Q: A phenylalanine on a loop sits amid a hydrophobic patch of our target, a NusG family transcription termination/antitermination protein from Enterobacteriaceae.

The target sequence is: MKGQKQFYLLQCSPHFHQSVLLQLSRSGIAYYNPVIRTFYKRRDCSAYRGQIMPMFPGYVFVLLDFEVVHPSCFTRMKNVYGLVSFGEYPAEVPLSVINEVALLNKSNFC

The starting 66-residue minibinder is: MKIREGAERLRDAKDSEGKSLYPEFLILERPLRLYDRMSEEQRRSFRAVARYFLREFERYIRKAAQ

The two are predicted to dock like this:
């Protein structure tokens, strides 16, 4: 029986966070990227503007089965530093933690 | 709040092999810099994740110290 998918935390360059998400999509890797909405006064209007930013800049939750996707594939991704690890083992993120974030950010699911 | 205190303990922490836990500190520090700009719902989300990571990092540090 094949292994099951688990969530892990991918570390990447915060300056290139969005391009890393595109790379994950192109590689067929499912991810969860929680965001926050911030407000600035925009130059071209008098009202505050909405801006969407990663809640964890430079970090993306990725859903992986290591029997299908070897962790070394991330060493070839531009602007990706690797998986957050305890020692040599990538840290698993429990689905319950993912669900708590998703539930508390329901405004982003509309 | 206790999350900031917990995160600061990671800033200079090291594992049993002397590896810095500064990357783990940044998982918490970067959102903390945005905290004042978060909505109340976003702050609750952050706190849930931060409590989880703090528990796991502290557990890891204790295990490495044995």
């Amino acid at each position: 029986m094949k292994g099951q998918k688990q969530f892990y935390l991918l570390q990447c360059s915060p300056h290139f966070h969005q391009s890393v998400l595109l790379q994950l999509s192109r590689s067929g890797i499912a991810y969860y990227n929680p965001v926050i909405r911030t407000f600035y006064k925009r130059r071209d209007c008098s009202a505050y503007r909405g801006q969407i930013m990663p809640m964890f800049p430079g970090y993306v939750f990725v859903l992986l089965d290591f029997e299908v996707v070897h962790p070394s594939c991330f060493t070839r991704m531009k602007n990706v530093y690797g998986l957050v690890s305890f020692g040599e083992y990538p840290a698993e993120v429990p689905l319950s933690v993912i669900n708590e974030v998703a539930l508390l950010n329901k405004s982003n699911f509309c | 709040m206790k999350i900031r205190e917990g995160a600061e303990r990671l800033r200079d922490a090291k594992d049993s092999e002397g590896k810095s836990l500064y990357p783990e500190f940044l998982i918490l520090e970067r959102p903390l810099r945005l905290y004042d700009r978060m909505s109340e719902e976003q702050r609750r989300s952050f706190r849930a994740v931060a409590r989880y990571f703090l528990r796991e990092f502290e557990r890891y540090i204790r295990k490495a110290a044995q």

How do they meet?

A: The binder lays its second and third helices across that residue, target F56, and its surroundings. All structures here are computed, as is every verdict on whether binding improves, weakens or holds; nothing is measured.

Q: With the start as the running best, what do the binder mutations L26→H and F53→W do?

A: They are predicted to be deleterious. L26 in helix 2 only grazes target Y59, while F53 in helix 3 rests against target L9 and F61. Tryptophan may be too large there, but the variant has no reliable placement to confirm that.

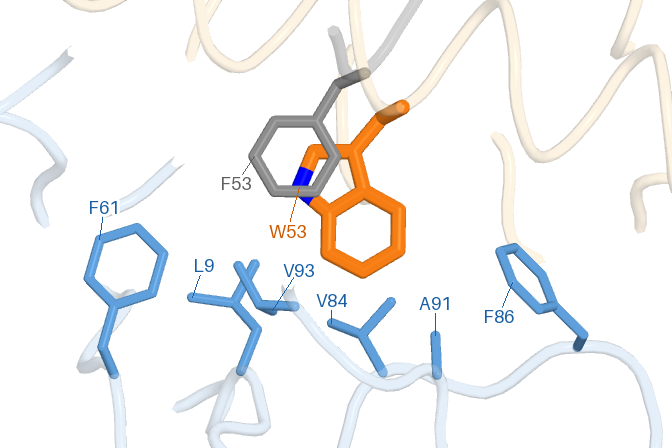
F53→W, with the old side chain gray, the new one orange, and target residues including L9 and F61 blue. The close-ups each come from a single predicted structure, whose polar contacts are dashed; a bond that most other predictions lack is treated as absent in the text.

Q: What about P31→A with Y60→E?

A: The pair is expected to hurt. P31 in helix 2 touches target F56; Y60 in helix 3 lies against target F86 and hydrogen-bonds to the target G87 backbone. Either mutation could be responsible.

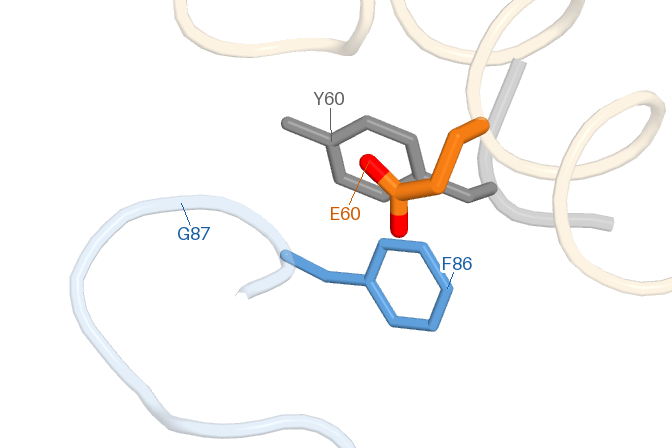
Y60→E beside target F86 and G87.

Q: And Q42→M with S45→D?

A: The calculation disfavors them. In helix 3, Q42 contacts target I36, while S45 meets target L104 and hydrogen-bonds to the target V101 backbone. A charge in such greasy surroundings may be costly.

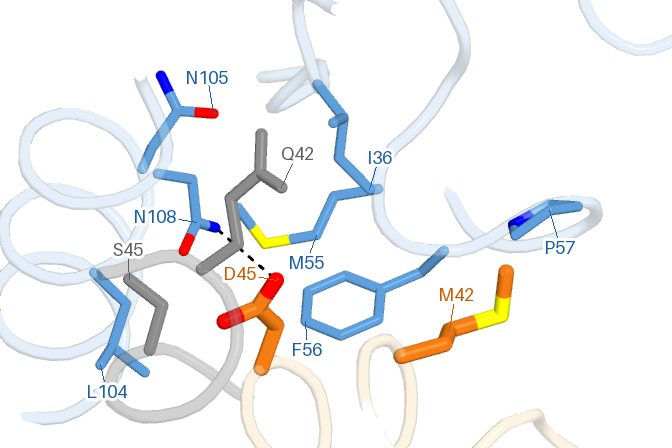
S45→D and Q42→M near target I36, M55 and L104.

Q: How do Q42→L and Y60→W fare?

A: They make a poorer predicted binder. Leucine removes a polar tip beside target I36, and tryptophan enlarges the ring beside target F86. Their effects cannot be separated.

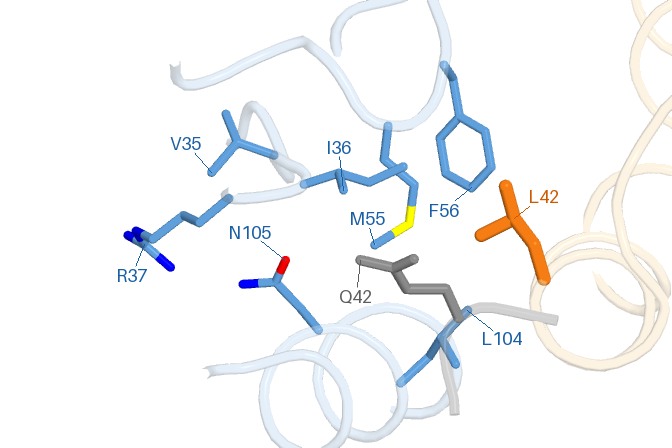
Q42→L near target I36 and R37.

Q: What of F46→Y with E56→F?

A: Together they are predicted to be neutral, so the start stays. In helix 3, F46 leans on target F56, and E56 skims target F86. The variant's position is uncertain, so contacts don't explain the tie.

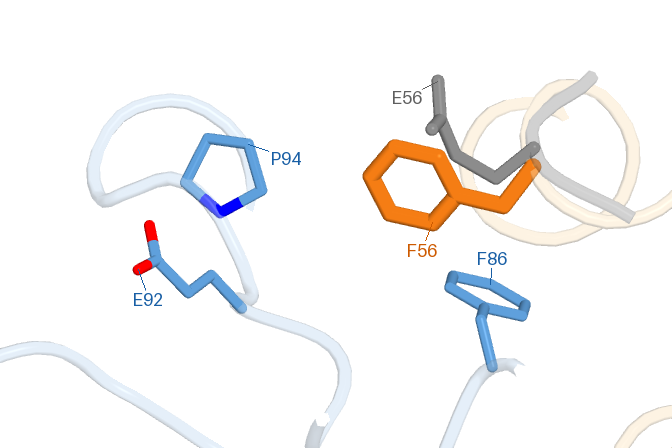
E56→F, overlaid on the earlier pose, near target F86, E92 and P94.

Q: And P31→W alone?

A: It is expected to hurt. Proline's compact ring sits against target F56, and a bulky indole plausibly cannot fit the same space.

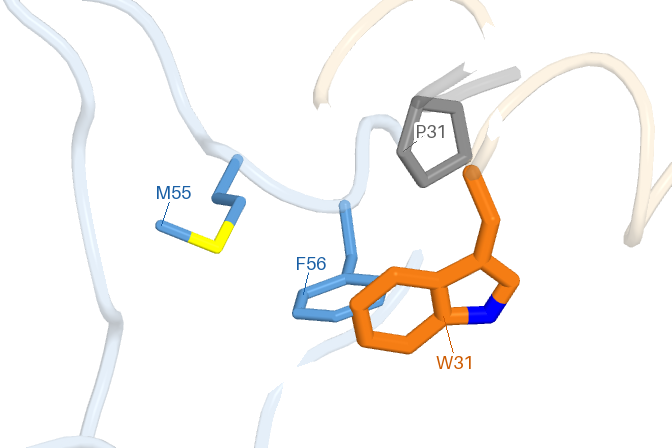
P31→W, overlaid on the earlier pose, beside target M55 and F56.

Q: What happens with Q42→Y and R44→V?

A: This variant is disfavored. It puts a large ring beside target I36 and shortens the side chain that reaches target L104. Valine also suits helices poorly, which may contribute.

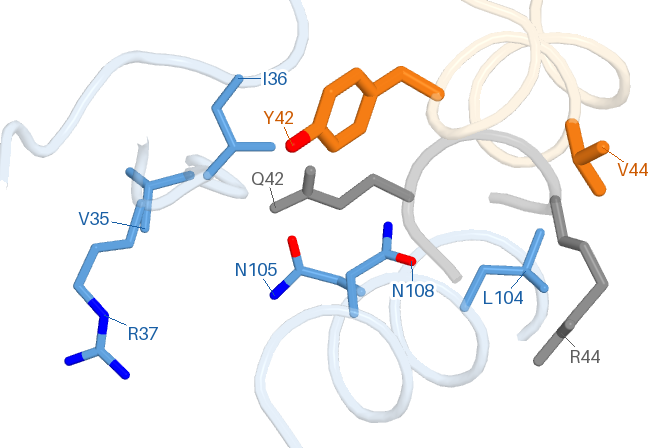
Q42→Y and R44→V near target I36 and L104.

Q: How about Y52→W?

A: The prediction is neutral, and the mutation is not kept. Y52 in helix 3 contacts target P94 and V97 and hydrogen-bonds to the target E92 backbone. Tryptophan loses that bond but adds target A91 and V93. With contacts also shifting elsewhere, gains and losses may cancel.

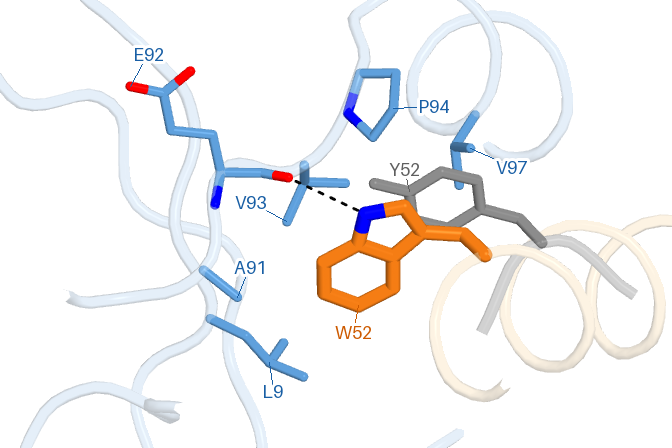
Y52→W among target A91, E92, V93, P94 and V97.

Q: And E41→Q with R44→F?

A: That is a poorer predicted binder. E41 in helix 3 only brushes target L104 and S107, and R44 lies along the same leucine. Both charges disappear, but the contacts offer no clear cause.

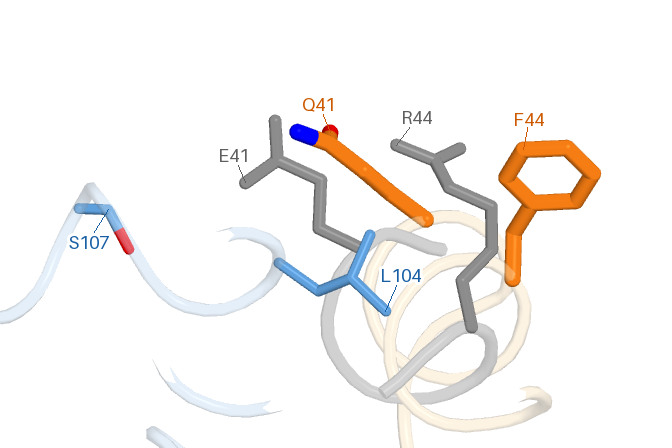
E41→Q and R44→F, overlaid on the earlier pose, near target L104 and S107.

Q: What does Y52→M do?

A: It is predicted to be deleterious. Methionine lacks both tyrosine's ring and its hydroxyl. Since tryptophan holds level without the backbone bond, a broad aromatic face against target P94 and V97 seems to be what matters.

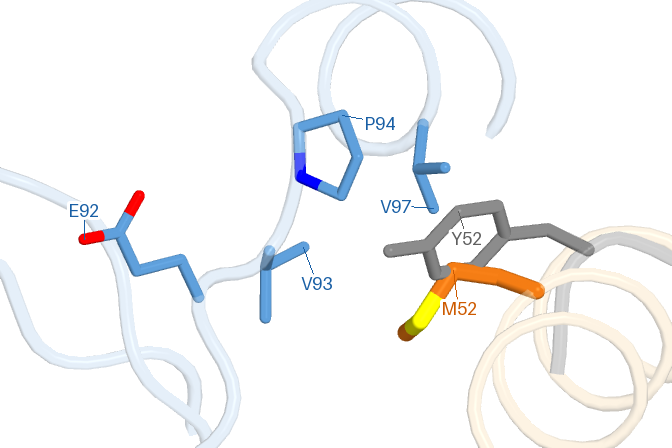
Y52→M beside target E92, P94 and V97.

Q: What about V49→K with F53→Y?

A: They are expected to hurt. V49 in helix 3 nestles against target F56 and V101, and F53 against target L9 and F61. Burying a charge or a hydroxyl there probably sacrifices favorable interactions with water.

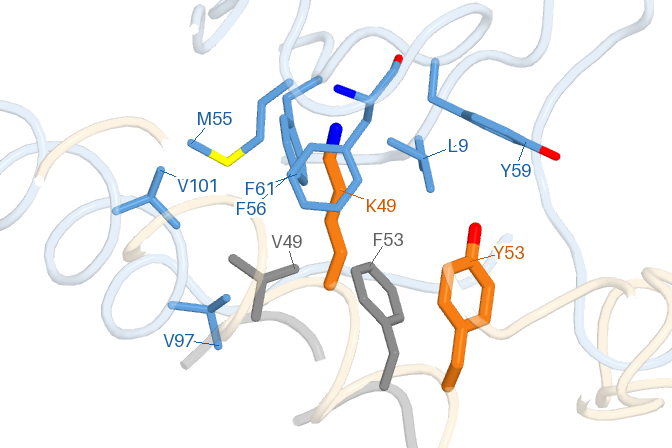
F53→Y and V49→K, overlaid on the earlier pose, near target L9, F56, F61 and V101.

Q: And Q42→V alone?

A: The calculation disfavors it. Although glutamine's neighbor, target I36, is hydrophobic, a short, branched side chain may lack the reach or polarity this spot needs.

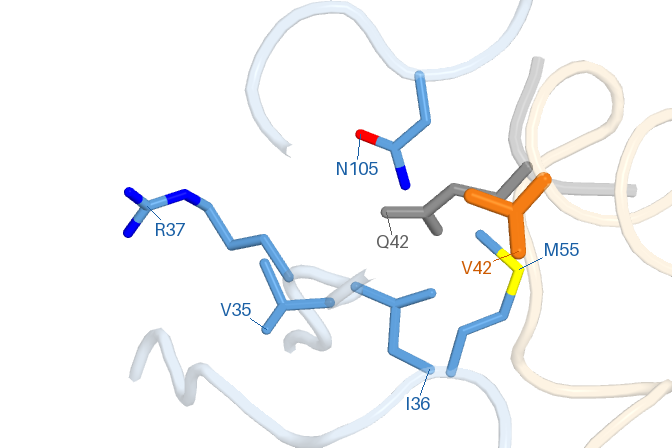
Q42→V near target V35, I36 and R37.

Q: How do R30→I and A48→M fare?

A: They are predicted to be deleterious. R30 in helix 2 lies against target P57 and hydrogen-bonds to its backbone, which isoleucine's side chain cannot do. A48 in helix 3 scarcely reaches target E100 and L104, and methionine's share is unknown.

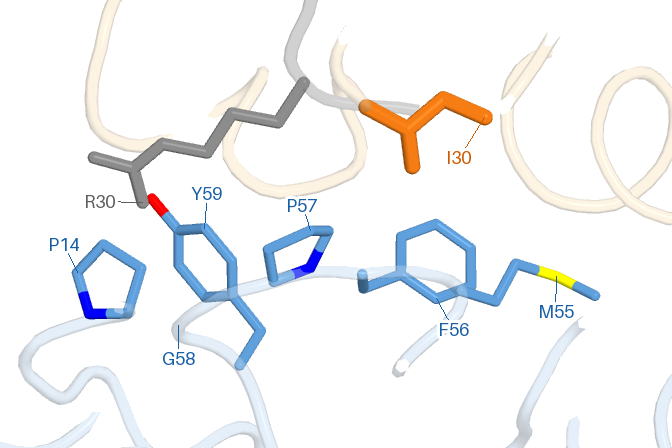
R30→I, overlaid on the earlier pose, near target P14 and P57.

Q: What of Q42→F?

A: It gives a poorer predicted binder. With both valine and phenylalanine falling short of glutamine, hydrophobic surface beside target I36 appears insufficient.

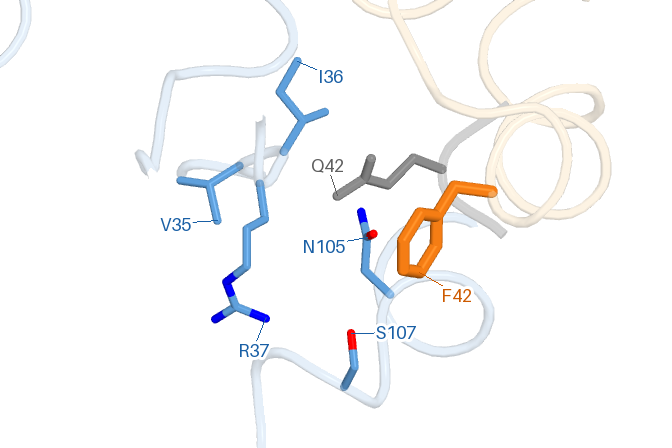
Q42→F, overlaid on the earlier pose, near target I36 and R37.

Q: And Q42→E?

A: It is predicted to be strongly beneficial and becomes the running best. Glutamate keeps the contact with target I36 and adds a hydrogen bond to the target R37 backbone, while binder P31 picks up target M55. The carboxylate has glutamine's reach but is a stronger acceptor for a backbone NH, which may explain the gain.

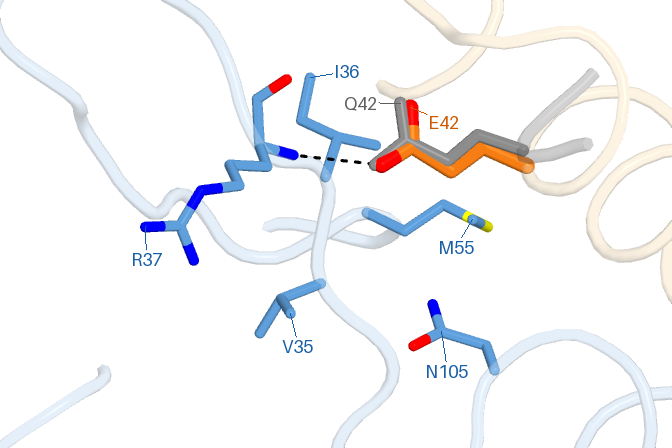
Q42→E near target I36, R37 and M55.

Q: On that background, what do I27→L and Y60→E do?

A: They are expected to help, and both carry forward. In helix 2, L27 retains target L9, F56 and Y59 but releases target V84. E60 preserves tyrosine's contact with target F86 and its bond to the target G87 backbone. Binder loop residue E17 now meets target G87 and E88, despite the like charge, while some helix 2 contacts lapse. These mixed changes don't clearly explain the gain, and neither mutation can claim it alone.

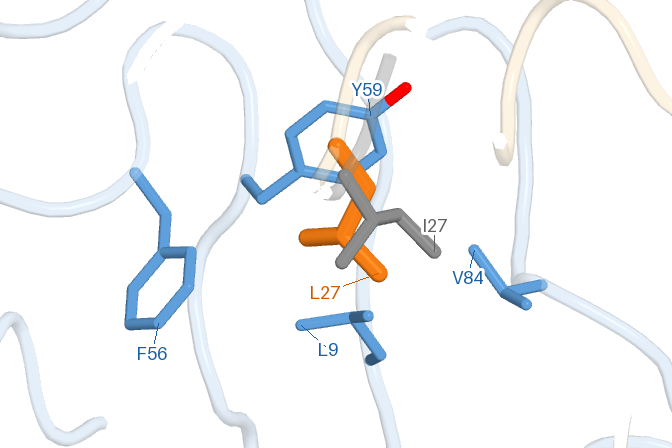
I27→L among target L9, F56, Y59 and V84.

Q: What about L27→W with L34→V?

A: The calculation strongly disfavors them. L27 fits against target L9, F56 and Y59, and L34, further along helix 2, against target I36 and M53. Tryptophan may crowd the first site, or valine underfill the second; the variant cannot be placed with confidence.

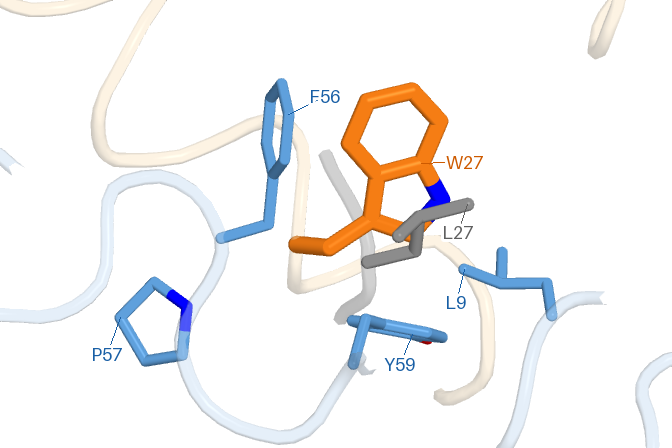
L27→W among target L9, F56, P57 and Y59.

Q: And S45→A with A48→R?

A: This is a better predicted binder and the new running best. A45 keeps target V101 and L104 while giving up serine's backbone hydrogen bond, by now made to target E100. R48 reaches target V97 and turns a simple contact with target E100 into a salt bridge. The charge pair, alanine's fit in a helix against hydrophobic neighbors, or both may be responsible.

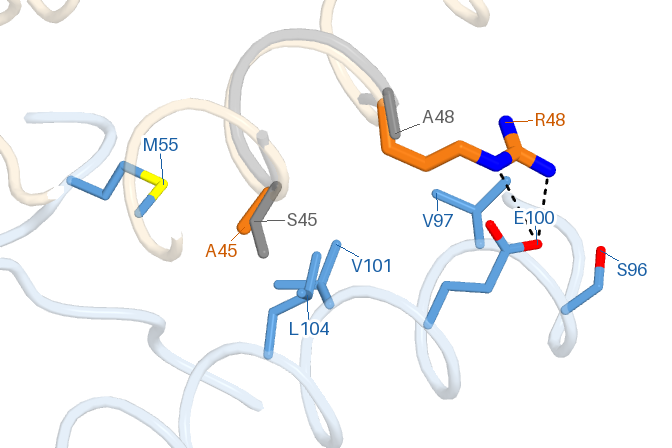
S45→A and A48→R near target V97, E100, V101 and L104.

Q: How do D15→I and R30→S fare?

A: They are expected to hurt greatly. Serine still touches target P57 but loses arginine's backbone bond there and its contact with target P14. In the binder's loop, D15 grazes target G87, whereas isoleucine finds no lasting partner, and E17 leaves target G87 and E88. Either site could account for the drop.

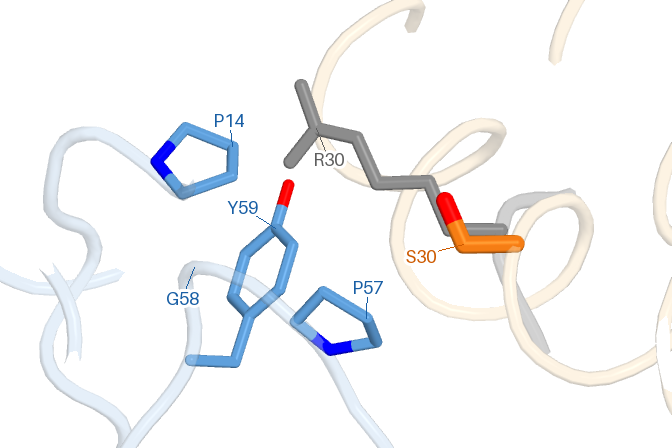
R30→S near target P14 and P57.

Q: Which design is best overall?

A: The one carrying I27→L, Q42→E, S45→A, A48→R and Y60→E, a far better predicted binder than the start, with a confidently modelled interface.

Its sequence is: MKIREGAERLRDAKDSEGKSLYPEFLLLERPLRLYDRMSEEERRAFRRVARYFLREFEREIRKAAQ

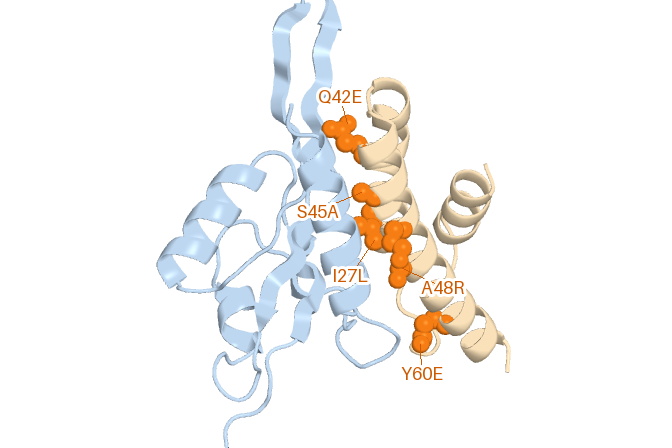
The final complex, with the target pale blue, the binder pale orange, and side chains that differ from the start as orange spheres.

Q: So what does this target want from a binder?

A: The predictions favor a closely fitted hydrophobic center: binder L27, P31, F46 and V49 around target F56, L34 beside target I36, and F53 and F57 against target F86. Binder position 52 does best with an aromatic ring, tyrosine or tryptophan.

Around that center they favor long polar side chains that reach the target's backbone, most clearly glutamate at binder position 42. Support for arginine at 30, glutamate at 60, alanine at 45 and an arginine at 48 facing target E100 comes only from paired mutations.

They disfavor hydrophobic replacements at binder position 42, tryptophan at 31 and methionine at 52. Less certainly, they also argue against extra bulk at 27 or 53, charge at 45 or 49, and replacing the arginines at 30 and 44.